Substitutions in a nanobody modelled against a rosid SCP domain-containing protein

The target was an SCP domain-containing protein from rosid plants, and the sequence used may represent a single domain of it. The site comprised a helical face with both charged and nonpolar side chains, a neighbouring strand and the loop between them. Nothing was measured in the laboratory: the structures and the effect of every substitution were computed predictions.

Target sequence: MDNSIGPYGENLAEGYGQMDVVDVVKFWASEKPHYDYKSNSCVDDECLHYTQIVWSTSVHVGCGRIKCENGWLFVICSYDPPGNIEGQRPYQKKIQ

Starting nanobody (VHH) sequence: EVQLVESGGGLVQAGGSLRLSCVASGINIEGDLLAWYRQPPGNERDWVATIINEGLFYADSVKGRFTVSRDNAKNTLYLQMNSLEPEDTATYYCWDFDRDIWGQGTLVTVSS

Computed backbone of the complex, before any changes:
């Protein structure tokens, strides 16, 4: 079920077992090596859960979790303002 | 020396099973986010499964067939692979996110 209100960024995960939101956020953050700052793109696999987490202008987050009868968990976090805007970077690095 | 060493790969018929092991030395993996990745021949490395605490996450292509687990006493990460398909042919790598270390890989070949 989509719990989003308005134009928010969303990270969604489906997992199994006992886990809290902190563990799910760490799971999303583990995409960090897939993000290439120089090209501003994902390489080798998905990275957009990570880039939303670190998106510098997203200042509010709300998360919800639903346990399904088959033992699977569904977690969504909504970010406001939304990140992952095409053509923009999640953050700026200093010039080397 | 800190390292992760995968083992258990080999040649298996479609429909078969294998259990991969990833033994850590020089570090304690308890509490770390651990993952399995695979690289099919001629392709990019793809995420397979992750374990963090009691939480388990799987790529859609392996859900219901693969199980990731950890034995902290043996400092070992496992991947139980059942109902193997030729598309599962790849070199499988373990990764410790917290320490950013990879193993050297173990080859799994699934024949039809």
């Amino acid at each position: 079920m989509d719990n989003s209100i308005g134009p928010y960024g969303e990270n969604l995960a489906e997992g199994y077992g006992q886990m809290d939101v902190v563990d799910v956020v760490k799971f999303w953050a583990s995409e960090k090596p897939h993000y290439d700052y120089k090209s501003n793109s994902c390489v080798d696999d998905e990275c957009l859960h990570y880039t939303q987490i670190v998106w510098s202008t997203s200042v509010h987050v709300g998360c919800g979790r639903i346990k399904c009868e088959n033992g699977w968990l569904f977690v969504i976090c909504s970010y406001d303002p939304p990140g992952n805007i095409e053509g923009q970077r999640p953050y700026q690095k200093k010039i080397q | 020396e800190v390292q992760l060493v995968e083992s258990g790969g080999g040649l298996v018929q479609a429909g078969g099973s294998l259990r991969l092991s990833c033994v850590a030395s020089g570090i304690n993996i308890e509490g770390d986010l651990l993952a399995w990745y695979r690289q099919p021949p001629g392709n990019e490395r793809d995420w397979v499964a992750t374990i963090i605490n009691e939480g388990l996450f799987y790529a859609d292509s392996v859900k219901g067939r693969f199980t990731v687990s950890r034995d902290n006493a043996k400092n070992t990460l496992y991947l139980q692979m059942n109902s193997l398909e030729p598309e599962d042919t790849a070199t499988y790598y373990c990764w410790d996110f917290d320490r950013d270390i990879w193993g050297q890989g173990t080859l799994v070949t699934v024949s039809s």

Residues were numbered sequentially along each chain, not by an antibody scheme. In the starting model, the nanobody's CDR2 ran alongside target Tyr16 and Gln18, forming backbone hydrogen bonds, and reached Asp23 and Phe27 on the target helix. CDR1 and CDR3 met the same helix around Lys26 and Ser30, while framework Lys63 formed a salt bridge with target Glu14. Each mutant was made from, and compared with, the best design up to that point, called the parent sequence.

The mutant combining Leu56 to Ile and Tyr58 to Phe, both in CDR2, was expected to be a stronger binder. Ile56 kept the backbone hydrogen bond to target Tyr16 but no longer packed against that residue. Phe58 rested on target Trp72 as the tyrosine had. A β-branched residue suits an extended backbone, and removing a hydroxyl may suit a nonpolar contact, but this mutant could not separate the two effects. It became the parent sequence.

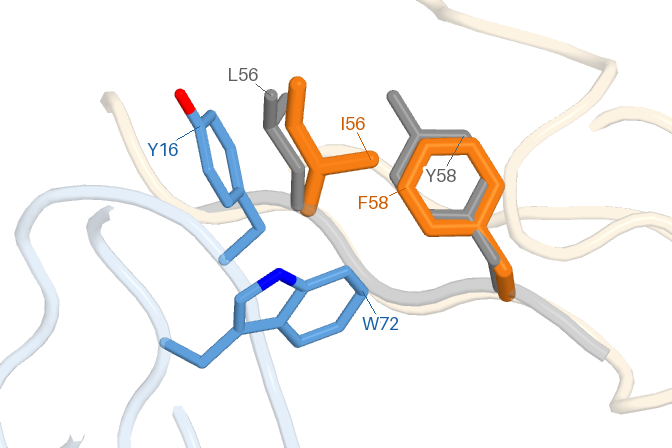
Leu56 to Ile and Tyr58 to Phe beside target Tyr16 and Trp72, with old side chains in gray, new ones in orange and target residues in blue. Only one of the repeated predictions is pictured each time, with dashes for its possible hydrogen bonds; the text follows the consensus of the predictions, so the two can differ.

Asn53 to Ser, in CDR2, was predicted to be tolerated, with no clear change. Serine preserved the hydrogen bond to target Asp23, suggesting that either small polar side chain could serve this carboxylate. The parent sequence was retained.

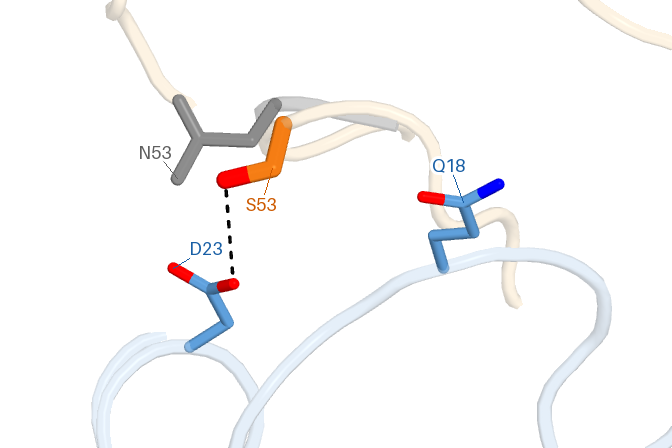
Asn53 to Ser near target Gln18 and Asp23.

Changing CDR2 Phe57 to Trp was predicted to be severely damaging. The phenylalanine had lain against target Glu14, Gly15, Met19, Val24 and Phe27, between strand and helix, and tryptophan kept all of these except Glu14. So small a difference in contacts did not explain the result, although the larger indole may have fitted this hollow poorly.

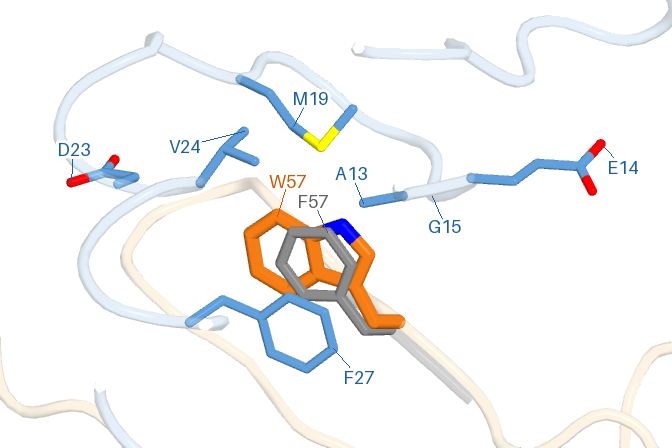
Phe57 to Trp among target Gly15, Met19, Val24 and Phe27.

With Leu33 to Ala in CDR1 and Ile52 to Tyr in CDR2, the nanobody was expected to be a much weaker binder, and no reliable complex was obtained. Leu33 had packed against target Lys26 and Ser30, and Ile52 against Asp23 and Lys26. Shrinking one could have left a gap and enlarging the other could have crowded the helix, and either might have sufficed.

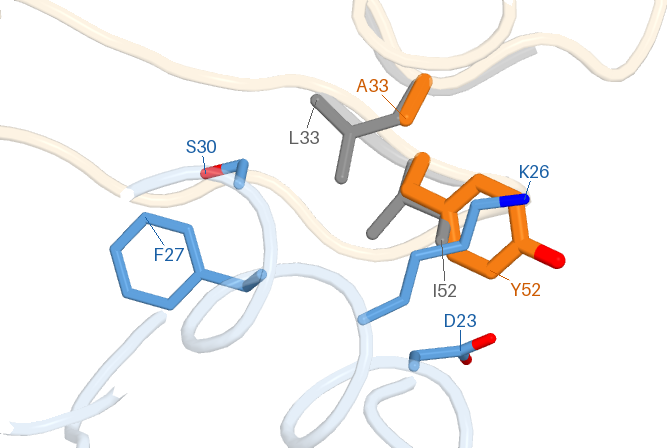
Leu33 to Ala and Ile52 to Tyr near target Asp23, Lys26, Phe27 and Ser30.

The pairing of Ile56 to Lys in CDR2 with Asp98 to Thr in CDR3 was predicted to be damaging. Lys56 held the backbone bond to target Tyr16 and also packed against it, but Thr98 made no stable contact where aspartate had formed a salt bridge with target Lys26. Glu54 also lost its backbone bond to target Gln18, and Phe58 left target Trp72. The missing charge pair was a plausible cause, though not an isolated one.

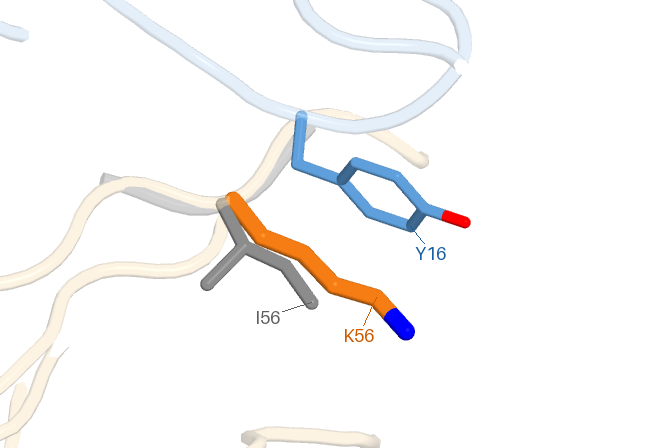
Ile56 to Lys beside target Tyr16.

A much weaker binder was expected from Leu33 to Phe together with Phe97 to Gly in CDR3. Phe33 still met target Lys26 and Ser30, whereas Gly97 gave up the packing that Phe97 had made on those same residues. Framework Tyr37 also lost contact with target His34. An aromatic ring in CDR1 apparently could not replace the one removed from CDR3, and may have carried a cost of its own.

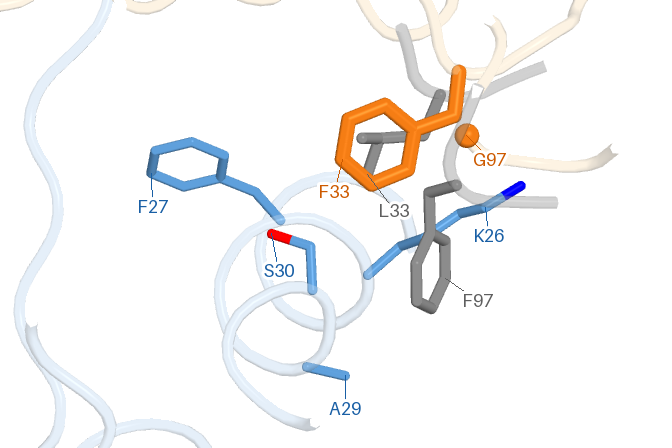
Leu33 to Phe and Phe97 to Gly near target Lys26, Phe27 and Ser30.

Thr50 to Leu and Ile52 to Gly, both in CDR2, were jointly predicted to be highly damaging, leaving the nanobody without a dependable placement. Thr50 had packed against target Phe27, where leucine may have been too bulky. Glycine removed the side chain that had covered target Asp23 and Lys26, and may also have loosened the loop.

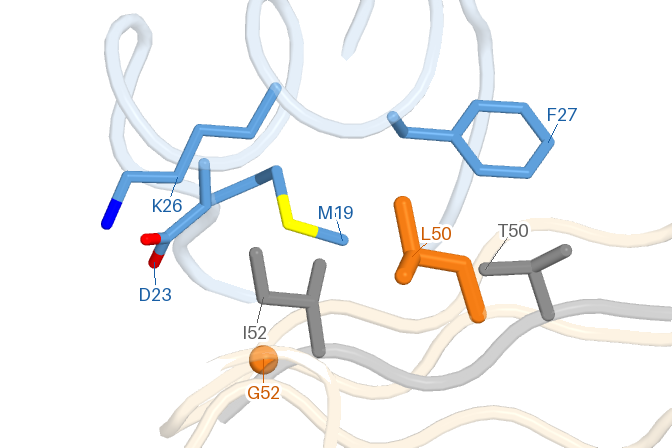
Thr50 to Leu and Ile52 to Gly near target Asp23, Lys26 and Phe27.

Phe97 to Thr alone gave a mutant expected to be a weaker binder. Threonine only grazed target Ser30, where the ring had packed against both Lys26 and Ser30, and framework Trp47 lost a backbone hydrogen bond to target Asp45. Together with the glycine mutant, this suggested that position 97 needed a large side chain to reach the helix.

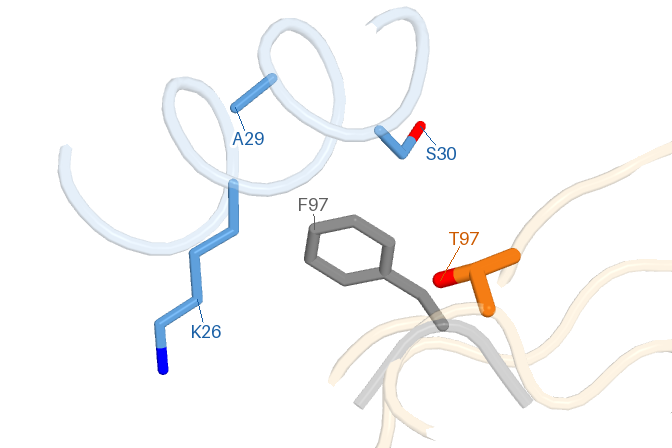
Phe97 to Thr near target Lys26, Ala29 and Ser30.

Introducing Leu33 to Trp with Asp98 to Arg was predicted to be very damaging, and the complex could not be modelled with confidence. Both original residues had contacted target Lys26. Arginine replaced a complementary charge with a potentially repulsive one, while tryptophan added considerable bulk beside it. Their separate contributions remained unknown.

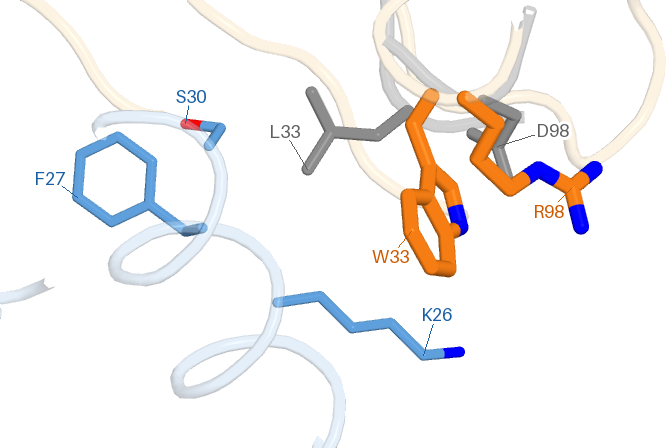
Leu33 to Trp and Asp98 to Arg near target Lys26, Phe27 and Ser30.

The CDR2 double mutant Ile52 to Thr and Gly55 to Thr was predicted to be tolerated, performing about as well as the parent sequence. Gly55 had offered only a backbone bond to target Gln18. In its place, Thr55 hydrogen bonded to target Asp23 and the backbone of Met19 and packed against both. Thr52 stayed on target Asp23 but lost Lys26, so a gain at one position may have offset a loss at the other. Neither substitution was kept.

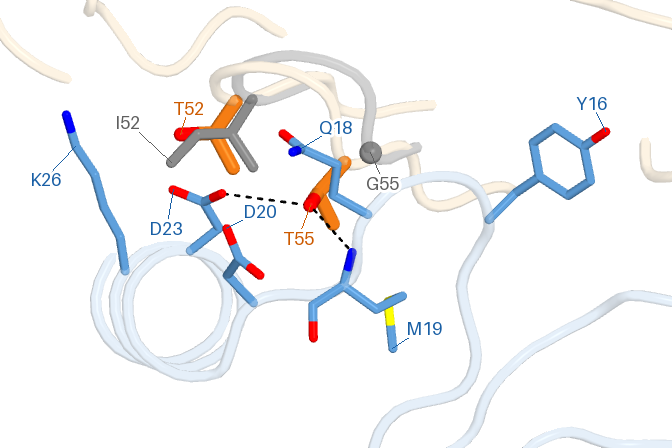
Ile52 to Thr and Gly55 to Thr near target Gln18, Met19, Asp23 and Lys26.

On its own, Gly55 to Ser was predicted to be advantageous. Like threonine, serine exchanged the backbone bond with target Gln18 for packing and hydrogen bonds to Asp23 and the Met19 backbone. Ile52 now reached target Phe27 and Phe97 reached target Pro33, while Leu33 left target Ser30 and Tyr37 left target His34. A small hydroxyl side chain seemed well suited to bridging the target's loop and helix. This mutant became the parent sequence.

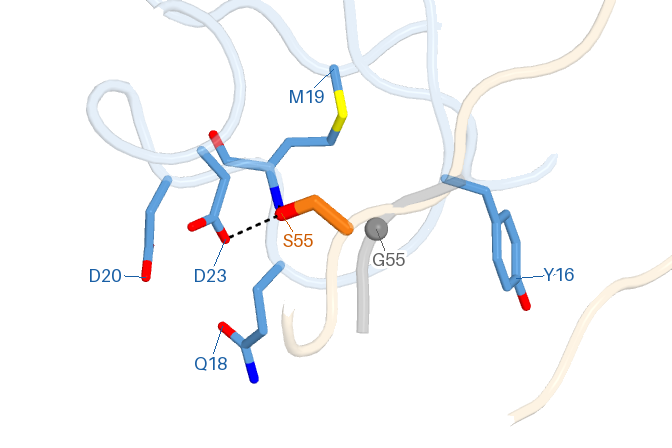
Gly55 to Ser near target Gln18, Met19, Asp20 and Asp23.

When Ser55 to Glu was combined with Ile56 to Val, a far weaker binder was expected, and no credible binding arrangement emerged. Glutamate would have removed the hydroxyl and brought a negative charge close to target Asp23. That seemed a likelier cause than shortening residue 56, whose contact with target Tyr16 had been through the backbone, but valine was not tested alone.

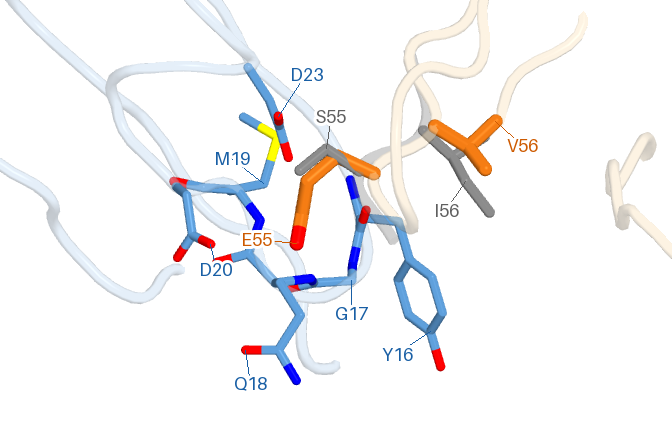
Ser55 to Glu and Ile56 to Val, laid onto the parent's pose, near target Tyr16, Met19, Asp20 and Asp23.

The substitutions Ser55 to Gly and Phe58 to Tyr, which restored two starting residues, were predicted to be strongly damaging. Gly55 returned to its backbone bond with target Gln18 and lost Met19 and Asp23, and the packing of Ile52 on target Phe27 and Phe97 on target Pro33 disappeared. Tyr58 still lay on target Trp72. The drop was larger than the earlier gain from serine, hinting that the tyrosine hydroxyl was also unfavorable, though its contacts did not show why.

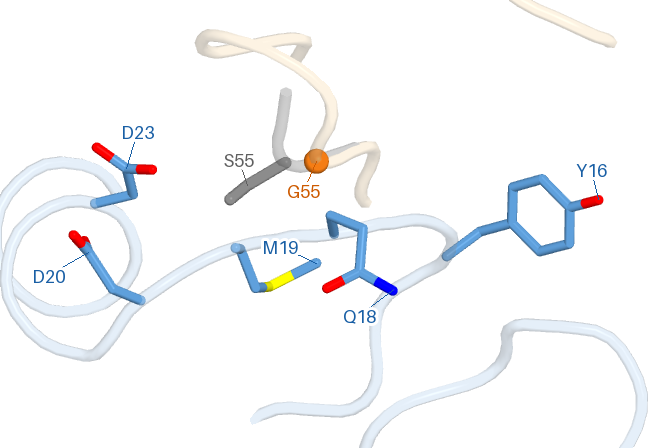
Ser55 to Gly near target Gln18, Met19 and Asp23.

Phe58 to Leu was predicted to be tolerated, with essentially no effect. Leucine kept the contact with target Trp72 and added one with Tyr16, against which Ile56 now packed as well. The position therefore appeared to need a nonpolar side chain, but not necessarily a ring. Phe58 remained in the parent sequence.

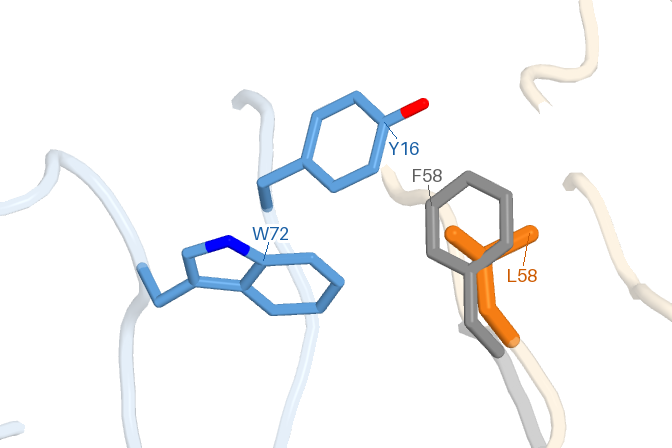
Phe58 to Leu beside target Tyr16 and Trp72.

The CDR2 mutant Glu54 to Phe was expected to be a much weaker binder, and its position on the target was unresolved. Glu54 had packed against target Gln18 and shared a backbone hydrogen bond with it. Phenylalanine could in principle make the same bond, so the contacts offered no clear explanation. A large hydrophobic ring may have suited this polar spot or the local turn poorly.

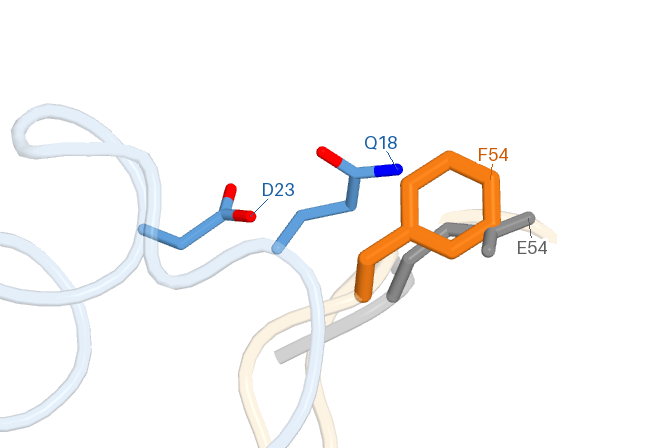
Glu54 to Phe, laid onto the parent's pose, near target Gln18 and Asp23.

For Phe57 to Glu, the predicted effect was severely damaging, again without a trustworthy complex. The ring had packed against target Met19, Val24 and Phe27, a nonpolar patch where burying a carboxylate would be costly. Taken with the tryptophan mutant, this implied that both size and hydrophobicity mattered here.

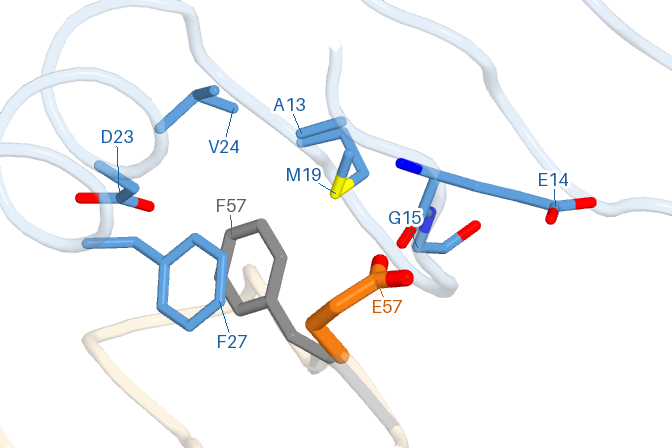
Phe57 to Glu, laid onto the parent's pose, among target Met19, Val24 and Phe27.

Making both Asn53 to Gly and Ser55 to Gly gave an expected weaker binder. Gly53 had no persistent contact and Gly55 reverted to the backbone bond with target Gln18, so neither hydrogen bonded to target Asp23 any longer. Tyr37 regained target His34, which did not compensate. Losing Ser55 could have accounted for the decline by itself, leaving the contribution of Asn53 uncertain.

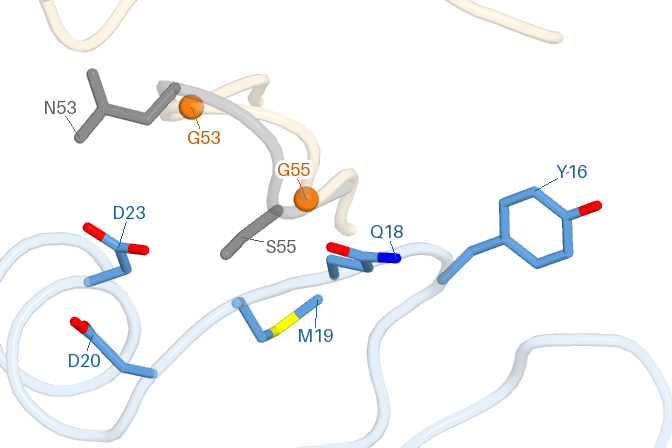
Asn53 to Gly and Ser55 to Gly near target Gln18, Met19 and Asp23.

The best design overall carried Gly55 to Ser, Leu56 to Ile and Tyr58 to Phe, all in CDR2. It was expected to be a much stronger binder than the starting nanobody, and its interface was predicted with confidence.

Final nanobody sequence: EVQLVESGGGLVQAGGSLRLSCVASGINIEGDLLAWYRQPPGNERDWVATIINESIFFADSVKGRFTVSRDNAKNTLYLQMNSLEPEDTATYYCWDFDRDIWGQGTLVTVSS

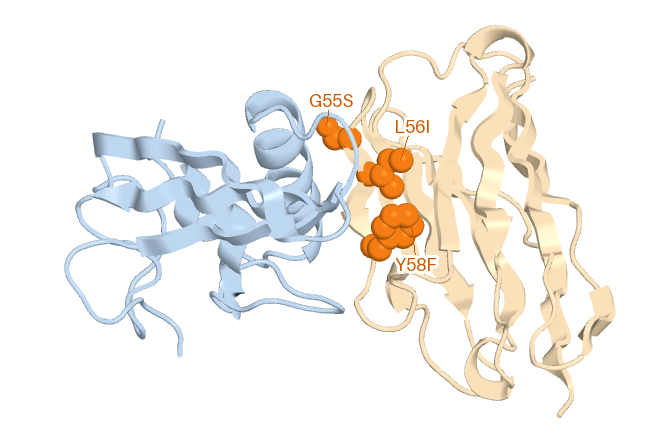
The whole final complex, with the target in pale blue, the nanobody in pale orange and the side chains that differ from the start as orange spheres.

The predictions favored an interface carried mainly by CDR2. They called for phenylalanine at nanobody position 57 against target Met19, Val24 and Phe27, and a small hydroxyl side chain at 55, with serine best supported, to engage target Asp23 and the Met19 backbone. Position 53 accepted asparagine or serine beside target Asp23, and position 58 accepted phenylalanine or leucine on target Trp72. Glu54 and Ile56 supplied backbone bonds to target Gln18 and Tyr16. Along the target helix, the models favored a large side chain such as Phe97 and, on evidence from double mutants only, keeping Leu33, Thr50, Ile52 and the Asp98 salt bridge to target Lys26. They argued against tryptophan or glutamate at 57, phenylalanine at 54, glycine at 55 and small residues at 97. Less certainly, they also disfavored an acidic residue at 55, a basic one at 98 and large changes of size at 33, 50 and 52.